Client: My target is a 3-alpha-hydroxysteroid dehydrogenase/carbonyl reductase from Mycobacteriales, possibly just one domain, and I have an 81-residue minibinder.

Target sequence: MIYGAAKTAVSLWVRQNAVRADWAGAGIRLNAIAPGAIRTPMLEDLMTTEAERKRIEAVPAPIGGLGDASQIGDWVVFMLSDAADYLVGTTVFVDGGSDAYFRPTAWPKAVPMWDLVGYFRRLRAFGNDR

Starting binder: MIKLFVIDKDGNEKIIKLSNGDEDIRKIVDEALNKGADVMLIIEPDDDVDVEKILEKLKDFEIVVLLGEDDSHVIIIQKKR

In silico complex, binder last:
Amino acid sequence: MIYGAAKTAVSLWVRQNAVRADWAGAGIRLNAIAPGAIRTPMLEDLMTTEAERKRIEAVPAPIGGLGDASQIGDWVVFMLSDAADYLVGTTVFVDGGSDAYFRPTAWPKAVPMWDLVGYFRRLRAFGNDR
Amino acid sequence: MIKLFVIDKDGNEKIIKLSNGDEDIRKIVDEALNKGADVMLIIEPDDDVDVEKILEKLKDFEIVVLLGEDDSHVIIIQKKR
């Protein structure tokens, strides 16, 4: 799957801004969902020839197939429920594995030794602002 | 293009087209939610629309952002708990 610049920018914005005092500190959880290829009536109509079907299926979803709109809806309901009270500032890719396949280097990393000053500065600032 | 999709408590659907910049999105959303409606904001790709500025206007609500494949965005909006 190919993501546009706006999708990338908004997911980063959510990560950076959801933790602000006027968002999370005010009790507001800000999260995002990035769906993969979802089955729609228009997409089903385009799959009327072998060539069109192969073009659509060339977008990799490692789990296979297309997603259903109901699967995305279930994630929205979950994110708005009390079960997600501790979920803040995250983008959930519900895409059959597509983003992970194309972006394997987005793996979490340990805090580098030279950035420990920055880490503790952020920790102190959090306590002072709350 | 920005559209507000509203489903009232009786199941009736309404679409309100919003132009960029001058609509009081917060007031319209707040009034719909106070009447028990389901509300979502649909933002189609447009160089003149800044999704991040729209999100700033909505920080008094519970929201979930759906990131569309074509750089469209859908914001699901509920009352703050």

What is the site like?

Consultant: The target presents a strand, Leu30 to Pro35, flanked by helices carrying Val10, Trp13, Trp23, Val76 and Leu80. The binder's fourth strand pairs with it, with the second helix and fifth strand alongside. Every structure and binding effect here is a computational prediction, not a measurement.

Client: Each step changes the baseline, the best design so far. What about Leu58→Val in the binder's second helix? The leucine only grazes target Trp23.

Consultant: It is predicted to be neutral, so the baseline stays. Valine makes no lasting target contact, suggesting this position contributes little.

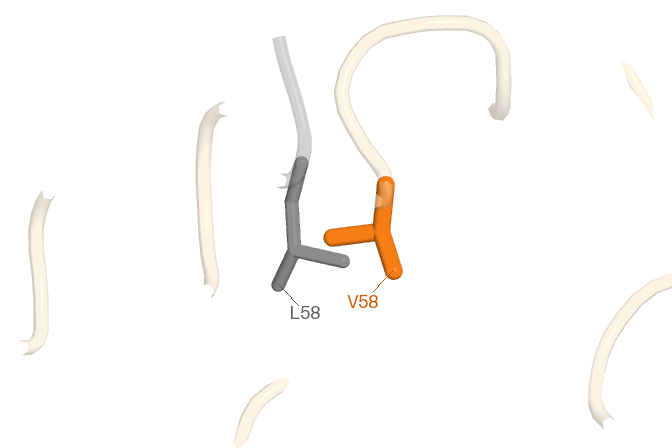
Leu58→Val, with the old side chain gray and the new one orange; target residues, blue in these close-ups, are too distant to appear here. In every panel, a dashed line is a polar contact in that particular model; some don't hold up in repeat predictions, and the text doesn't count them.

Client: And Glu62→Asn, in the fourth strand? The glutamate forms a salt bridge with target Arg29.

Consultant: The modelled interface improves, and this becomes the baseline. Asn62 hydrogen-bonds to the backbone of target Arg29, while binder Ile63 gains backbone bonds to target Arg29 and Asn31. Longer strand pairing probably outweighs the lost salt bridge.

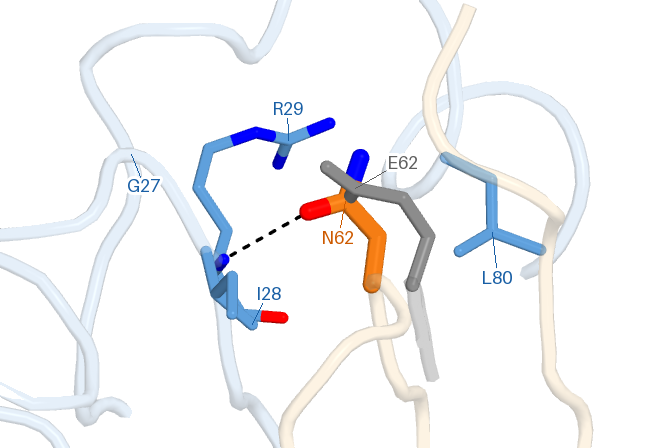
Glu62→Asn beside target Ile28, Arg29 and Leu80.

Client: Take Leu66→Gln, Gly68→Asn and Glu69→Met together. The strand leucine rests on target Ile33 and Ile72; in the following loop, the glycine brushes target Lys7 and the glutamate salt-bridges it.

Consultant: The set is predicted to be severely damaging and is dropped. No reliable binding arrangement emerges, and this step cannot tell us which change is responsible.

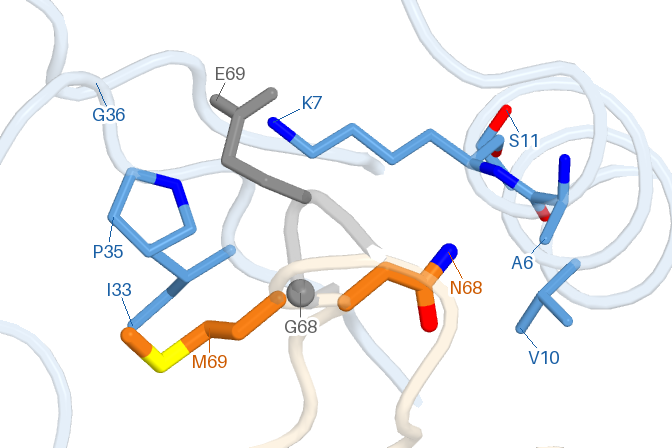
Glu69→Met and Gly68→Asn, overlaid on the baseline pose near target Lys7, Pro35 and Gly36.

Client: What about Glu69→Met with His73→Tyr and Ile76→His? Glu69 pairs with target Lys7, while the other two, in the fifth strand, touch target Val10 and Val76 respectively.

Consultant: This combination outperforms the baseline in silico and replaces it. Met69 lies against target Gly36 and Ala37. Tyr73 keeps target Val10 and hydrogen-bonds to the backbone of target Ala6, while His76 still meets target Val76. The added packing and hydrogen bond may both help, but no change is isolated.

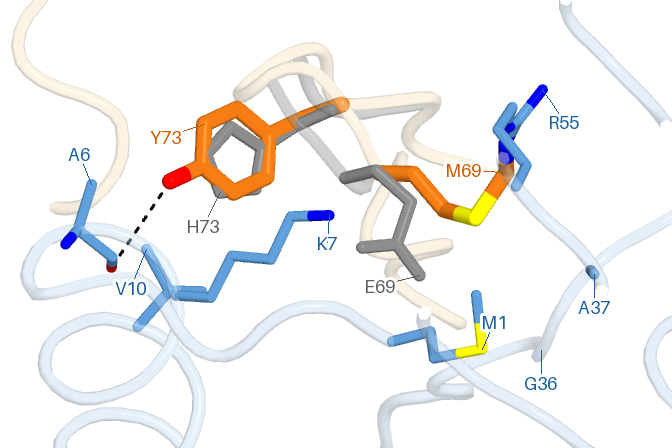
Glu69→Met and His73→Tyr among target Ala6, Lys7, Val10, Gly36 and Ala37.

Client: Consider Leu55→Ala, Leu67→Phe and Tyr73→Arg. Helical Leu55 touches target Trp13, strand Leu67 nestles among target Lys7, Val10 and Ala32 to Ala34, and Tyr73 contacts target Ala6 and Val10.

Consultant: The predicted effect is strongly negative, with no dependable docking, so none is kept. Lost packing, crowding or a charge in nonpolar surroundings could each contribute.

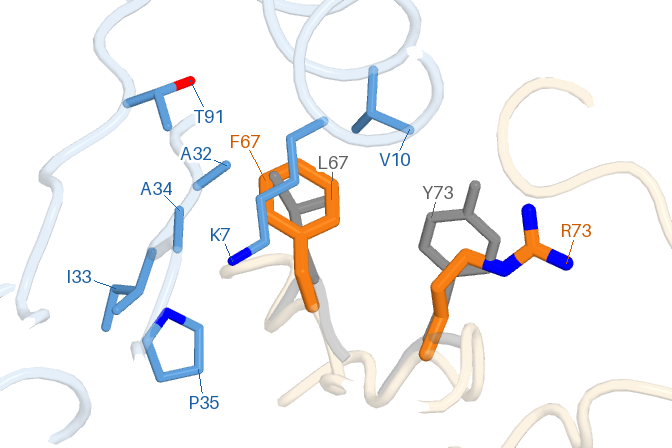
Leu67→Phe and Tyr73→Arg near target Lys7, Val10 and Ile33.

Client: And Leu55→Tyr alone, where the leucine leans on target Trp13?

Consultant: The modelled interface deteriorates sharply, and leucine stays. The binder finds no convincing placement, perhaps because a large, rigid ring cannot fit where leucine does.

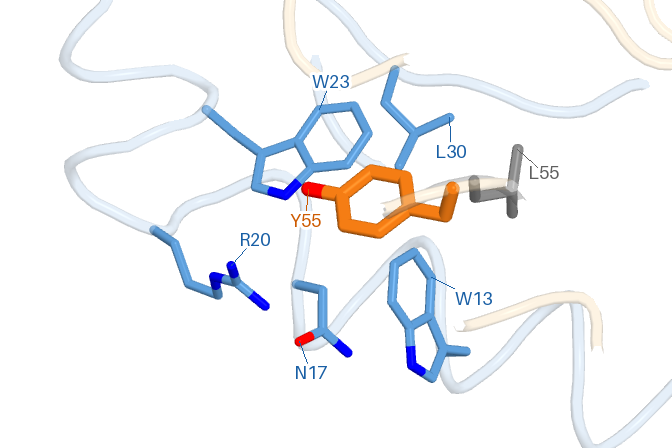
Leu55→Tyr, overlaid on the baseline pose near target Trp13, Arg20 and Trp23.

Client: How does Ile63→Glu fare? This strand residue contacts target Trp23 and Leu30, and pairs through its backbone with target Arg29 and Asn31.

Consultant: It is predicted to be highly deleterious and is discarded. No trustworthy complex forms. Burying a carboxylate against those hydrophobic side chains is probably too costly.

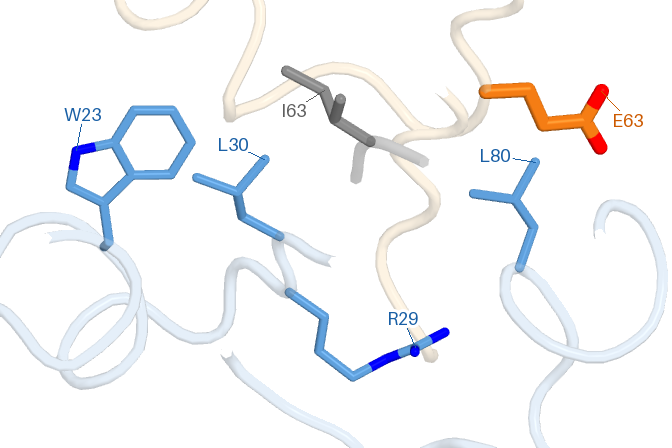
Ile63→Glu, overlaid on the baseline pose beside target Trp23 and Leu30.

Client: Now Glu56→Gln, Asn62→Glu and Val64→Trp. Helical Glu56 touches target Trp13 and salt-bridges target Arg20. Asn62 bonds to the backbone of target Arg29, and strand Val64 meets target Ile33, Met79 and Leu80.

Consultant: Together they underperform badly in silico, leaving the baseline unchanged. The binding geometry is uncertain. Tryptophan may overfill valine's space, though the other changes could matter as much.

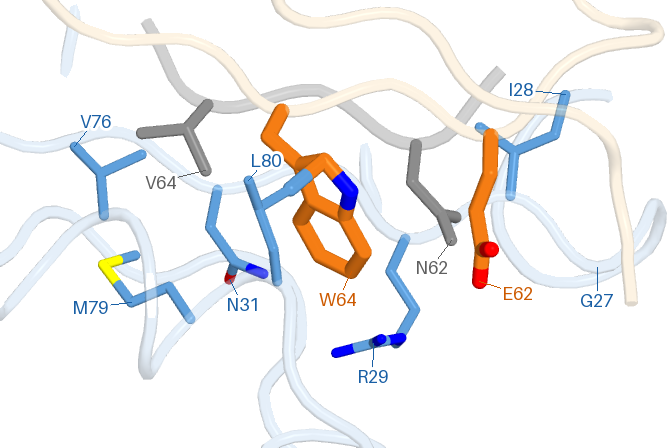
Val64→Trp and Asn62→Glu near target Arg29, Met79 and Leu80.

Client: What of Leu67→Glu, replacing the leucine among target Lys7, Val10 and Ala32 to Ala34?

Consultant: The predicted effect is negative, so it is not adopted. Glutamate retains target Lys7 and the backbone bond to target Ile33, and hydrogen-bonds to target Ser11. That apparently cannot repay the other, nonpolar contacts it loses.

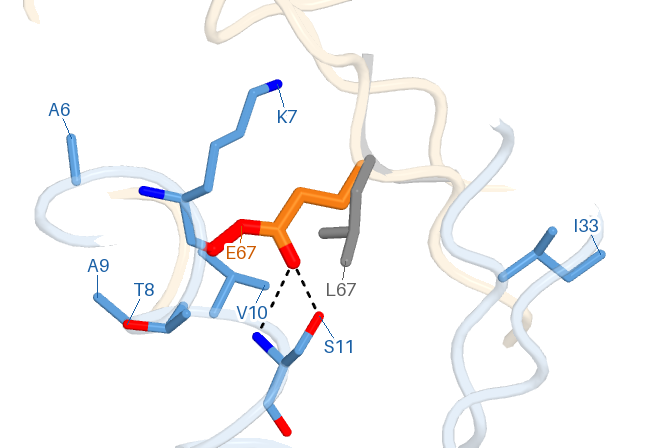
Leu67→Glu beside target Lys7, Val10, Ser11 and Ile33.

Client: Suppose we combine Asp60→Ser, Ile63→Phe and Val64→Glu. Loop residue Asp60 skims target Ile28, Ile63 contacts target Trp23 and Leu30, and Val64 contacts target Ile33, Met79 and Leu80.

Consultant: That is predicted to be very damaging and is set aside. No credible pose results. Extra bulk at 63 or buried charge at 64 are plausible causes, but cannot be separated here.

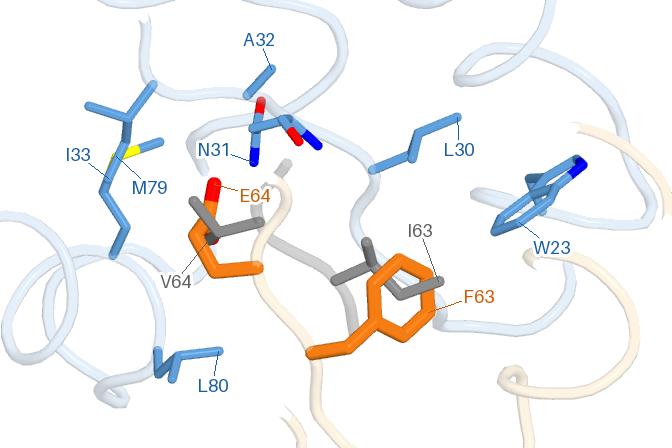
Val64→Glu and Ile63→Phe near target Trp23, Leu30, Ile33 and Met79.

Client: And Asp60→Glu, at that same light contact with target Ile28?

Consultant: It is predicted to be tolerated, without gain, so aspartate remains. Glutamate also just skims target Ile28, consistent with a peripheral position.

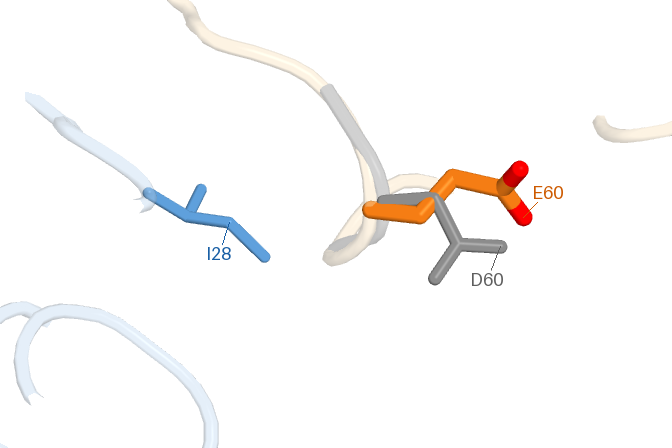
Asp60→Glu next to target Ile28.

Client: What about Lys59→Pro in that loop? The lysine touches target Trp23 and salt-bridges target Asp22, though it sits near positively charged target Arg20.

Consultant: The modelled interface deteriorates, and lysine is retained. Proline keeps target Trp23 but loses the salt bridge, which seems worth more than relief from repulsion. It may also constrain the loop.

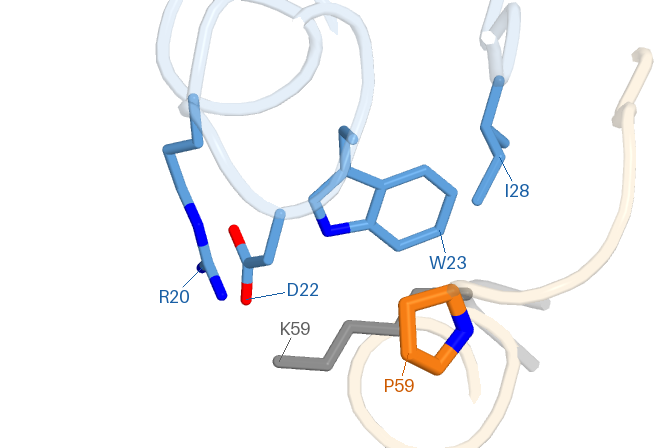
Lys59→Pro near target Arg20, Asp22 and Trp23.

Client: Take Glu56→Val, Gly68→Gln and Met69→Gln. Glu56 engages target Trp13 and Arg20, Gly68's backbone bonds to target Lys7, and Met69 covers target Gly36 and Ala37.

Consultant: The trio underperforms in silico and goes no further. Val56 keeps target Trp13 without the salt bridge, Gln68 preserves the backbone bond, and Gln69 reaches only target Gly36. Either the lost charge pair or the reduced packing could be responsible.

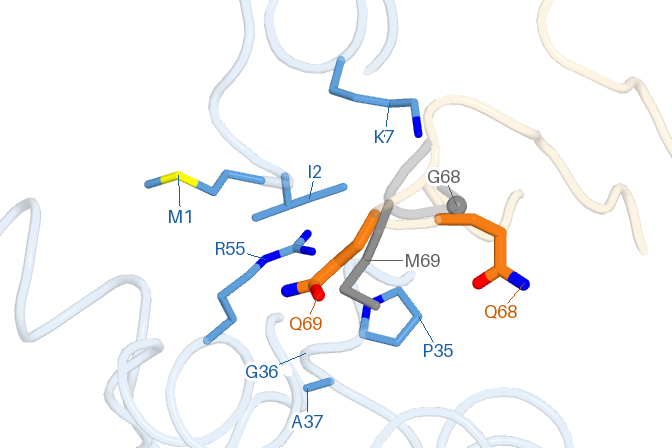
Met69→Gln and Gly68→Gln near target Lys7, Gly36 and Ala37.

Client: And Glu56→Tyr alone, at the contact with target Trp13 and Arg20?

Consultant: It is predicted to be deleterious, so glutamate stays. Tyrosine only brushes target Trp13, Asp22 and Trp23. Every replacement tried here removes the negative charge, which suggests the salt bridge to target Arg20 matters.

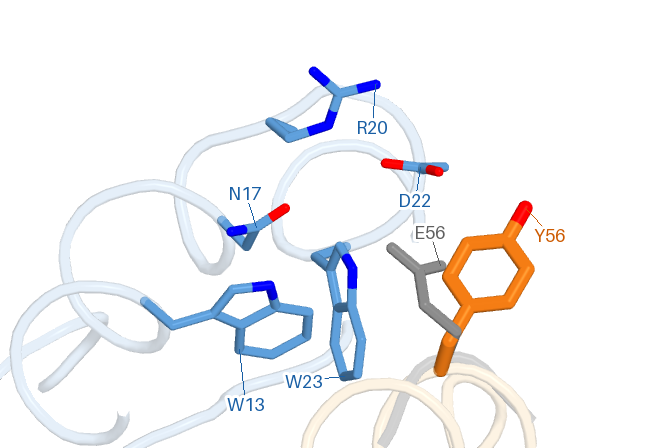
Glu56→Tyr among target Trp13, Arg20, Asp22 and Trp23.

Client: How about Leu67→Ala, again among target Lys7, Val10 and Ala32 to Ala34?

Consultant: Its predicted effect is negative, and the baseline holds. Alanine retains only target Lys7 and the backbone bond to target Ile33. As with glutamate, the likely cost is losing leucine's hydrophobic filling.

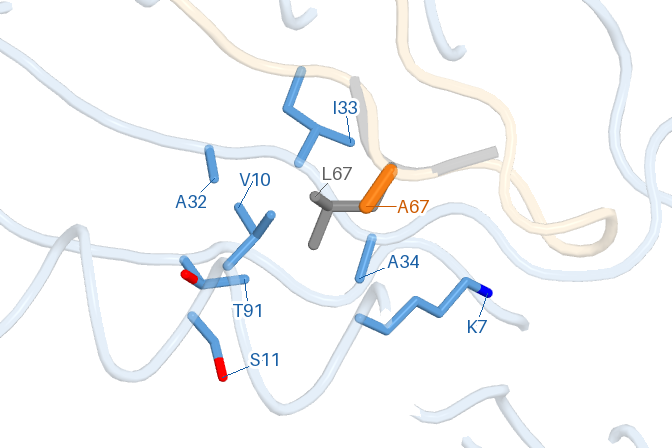
Leu67→Ala near target Lys7, Val10, Ala32 and Ala34.

Client: What about Lys80→Ser, in the binder's tail? The lysine touches target Gly27 and bonds to the backbone of target Ala26.

Consultant: The change is predicted to be neutral and is not carried forward. Serine merely grazes target Gly27 and Ile28, so that hydrogen bond appears dispensable.

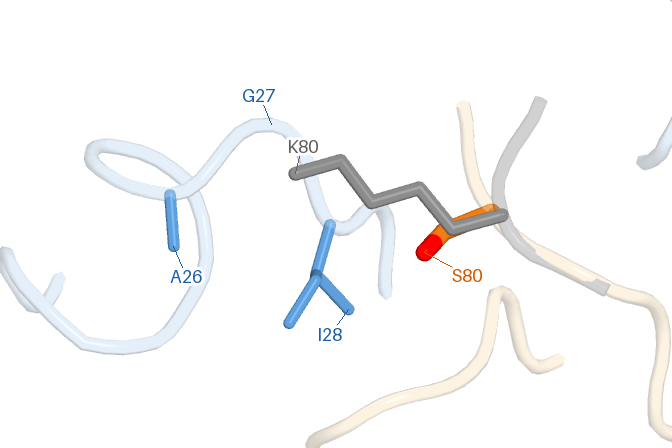
Lys80→Ser beside target Ala26, Gly27 and Ile28.

Client: And Asn62→Glu by itself, where asparagine bonds to the backbone of target Arg29?

Consultant: It underperforms by a wide margin in silico, so asparagine stays. Yet glutamate keeps that bond and adds packing and a salt bridge with target Arg29. The contacts do not explain the drop, although the preference agrees with the earlier Glu62→Asn step.

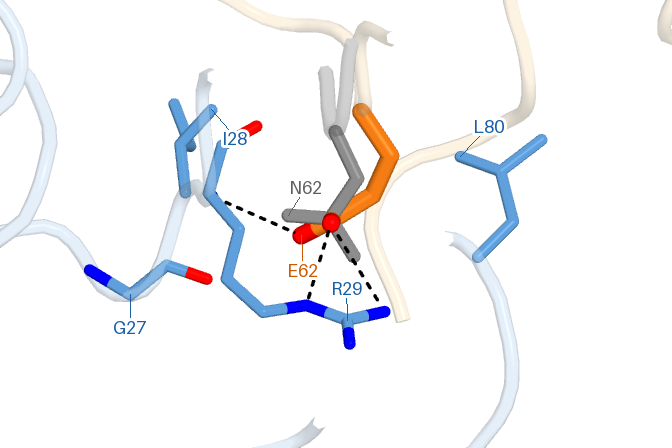
Asn62→Glu beside target Ile28, Arg29 and Leu80.

Client: What does Val65→Ile do? This strand valine touches target Ala32 and makes backbone bonds with target Asn31 and Ile33.

Consultant: It is predicted to be tolerated but no better, so valine remains. Isoleucine keeps those contacts while its neighbors lose some packing. Both residues are beta-branched and suit a strand, which may explain the tie.

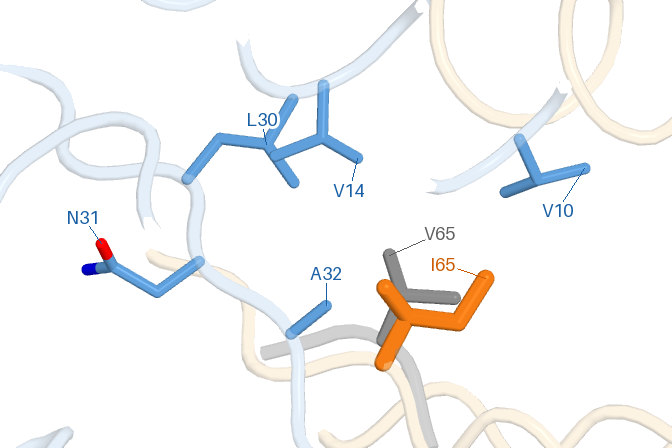
Val65→Ile near target Val10, Asn31 and Ala32.

Client: And Leu66→Gln alone? The leucine currently contacts target Ile33, Pro35 and Ile72.

Consultant: It is predicted to be beneficial and becomes the baseline. Glutamine keeps target Ile33 and Pro35 but leaves target Ile72, while binder Val64 gains target Val76. The contacts give no clear reason for the gain. Since Gln66 and Met69 both appear in improved designs, suspicion for their earlier joint setback falls on Gly68→Asn, though it is never tested alone.

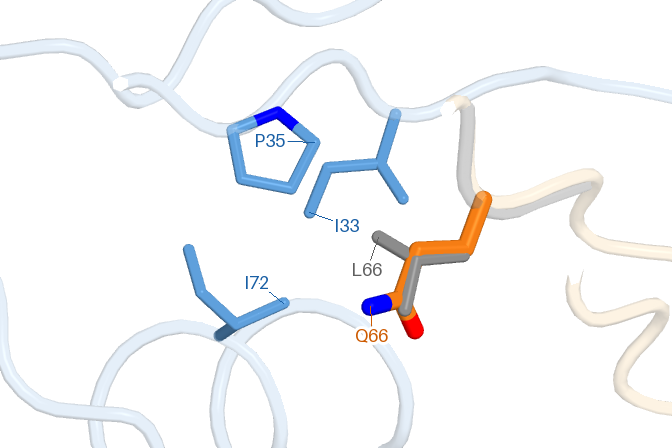
Leu66→Gln beside target Ile33, Pro35 and Ile72.

Client: Which design comes out best overall?

Consultant: The one carrying Glu62→Asn, Leu66→Gln, Glu69→Met, His73→Tyr and Ile76→His. It far outperforms the start in silico, with a confidently modelled interface.

Final binder: MIKLFVIDKDGNEKIIKLSNGDEDIRKIVDEALNKGADVMLIIEPDDDVDVEKILEKLKDFNIVVQLGMDDSYVIHIQKKR

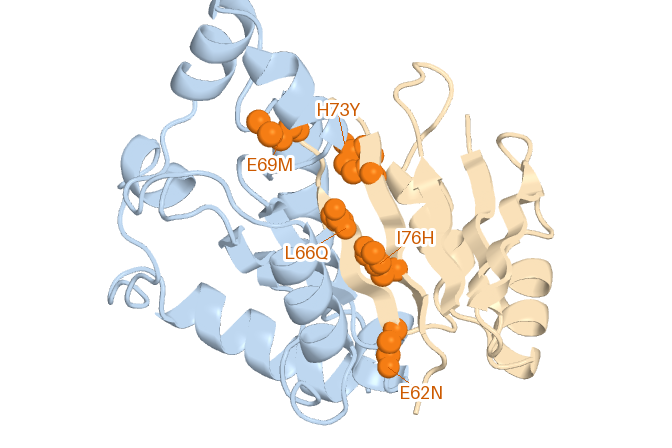
The final complex, with the target pale blue, the binder pale orange and side chains that differ from the start as orange spheres.

Client: So what does this target want from a binder?

Consultant: The predictions favor a strand whose backbone pairs with target Arg29, Asn31 and Ile33. Along it, they favor asparagine at binder position 62, isoleucine at 63, valine or isoleucine at 65, glutamine at 66 and leucine at 67. Val64 is worth keeping, though its replacements come only in combinations.

Beside the strand, they favor binder Leu55 against target Trp13, and binder Glu56 and Lys59 opposite target Arg20 and Asp22. Binder Met69, Tyr73 and His76 are supported as a group, while positions 58, 60 and 80 look more forgiving.

They disfavor glutamate at 62, 63 or 67, tyrosine at 55 or 56, proline at 59 and alanine at 67. Well-fitted hydrophobic side chains around the paired strand appear to matter most, and an added salt bridge is no guarantee of better predicted binding.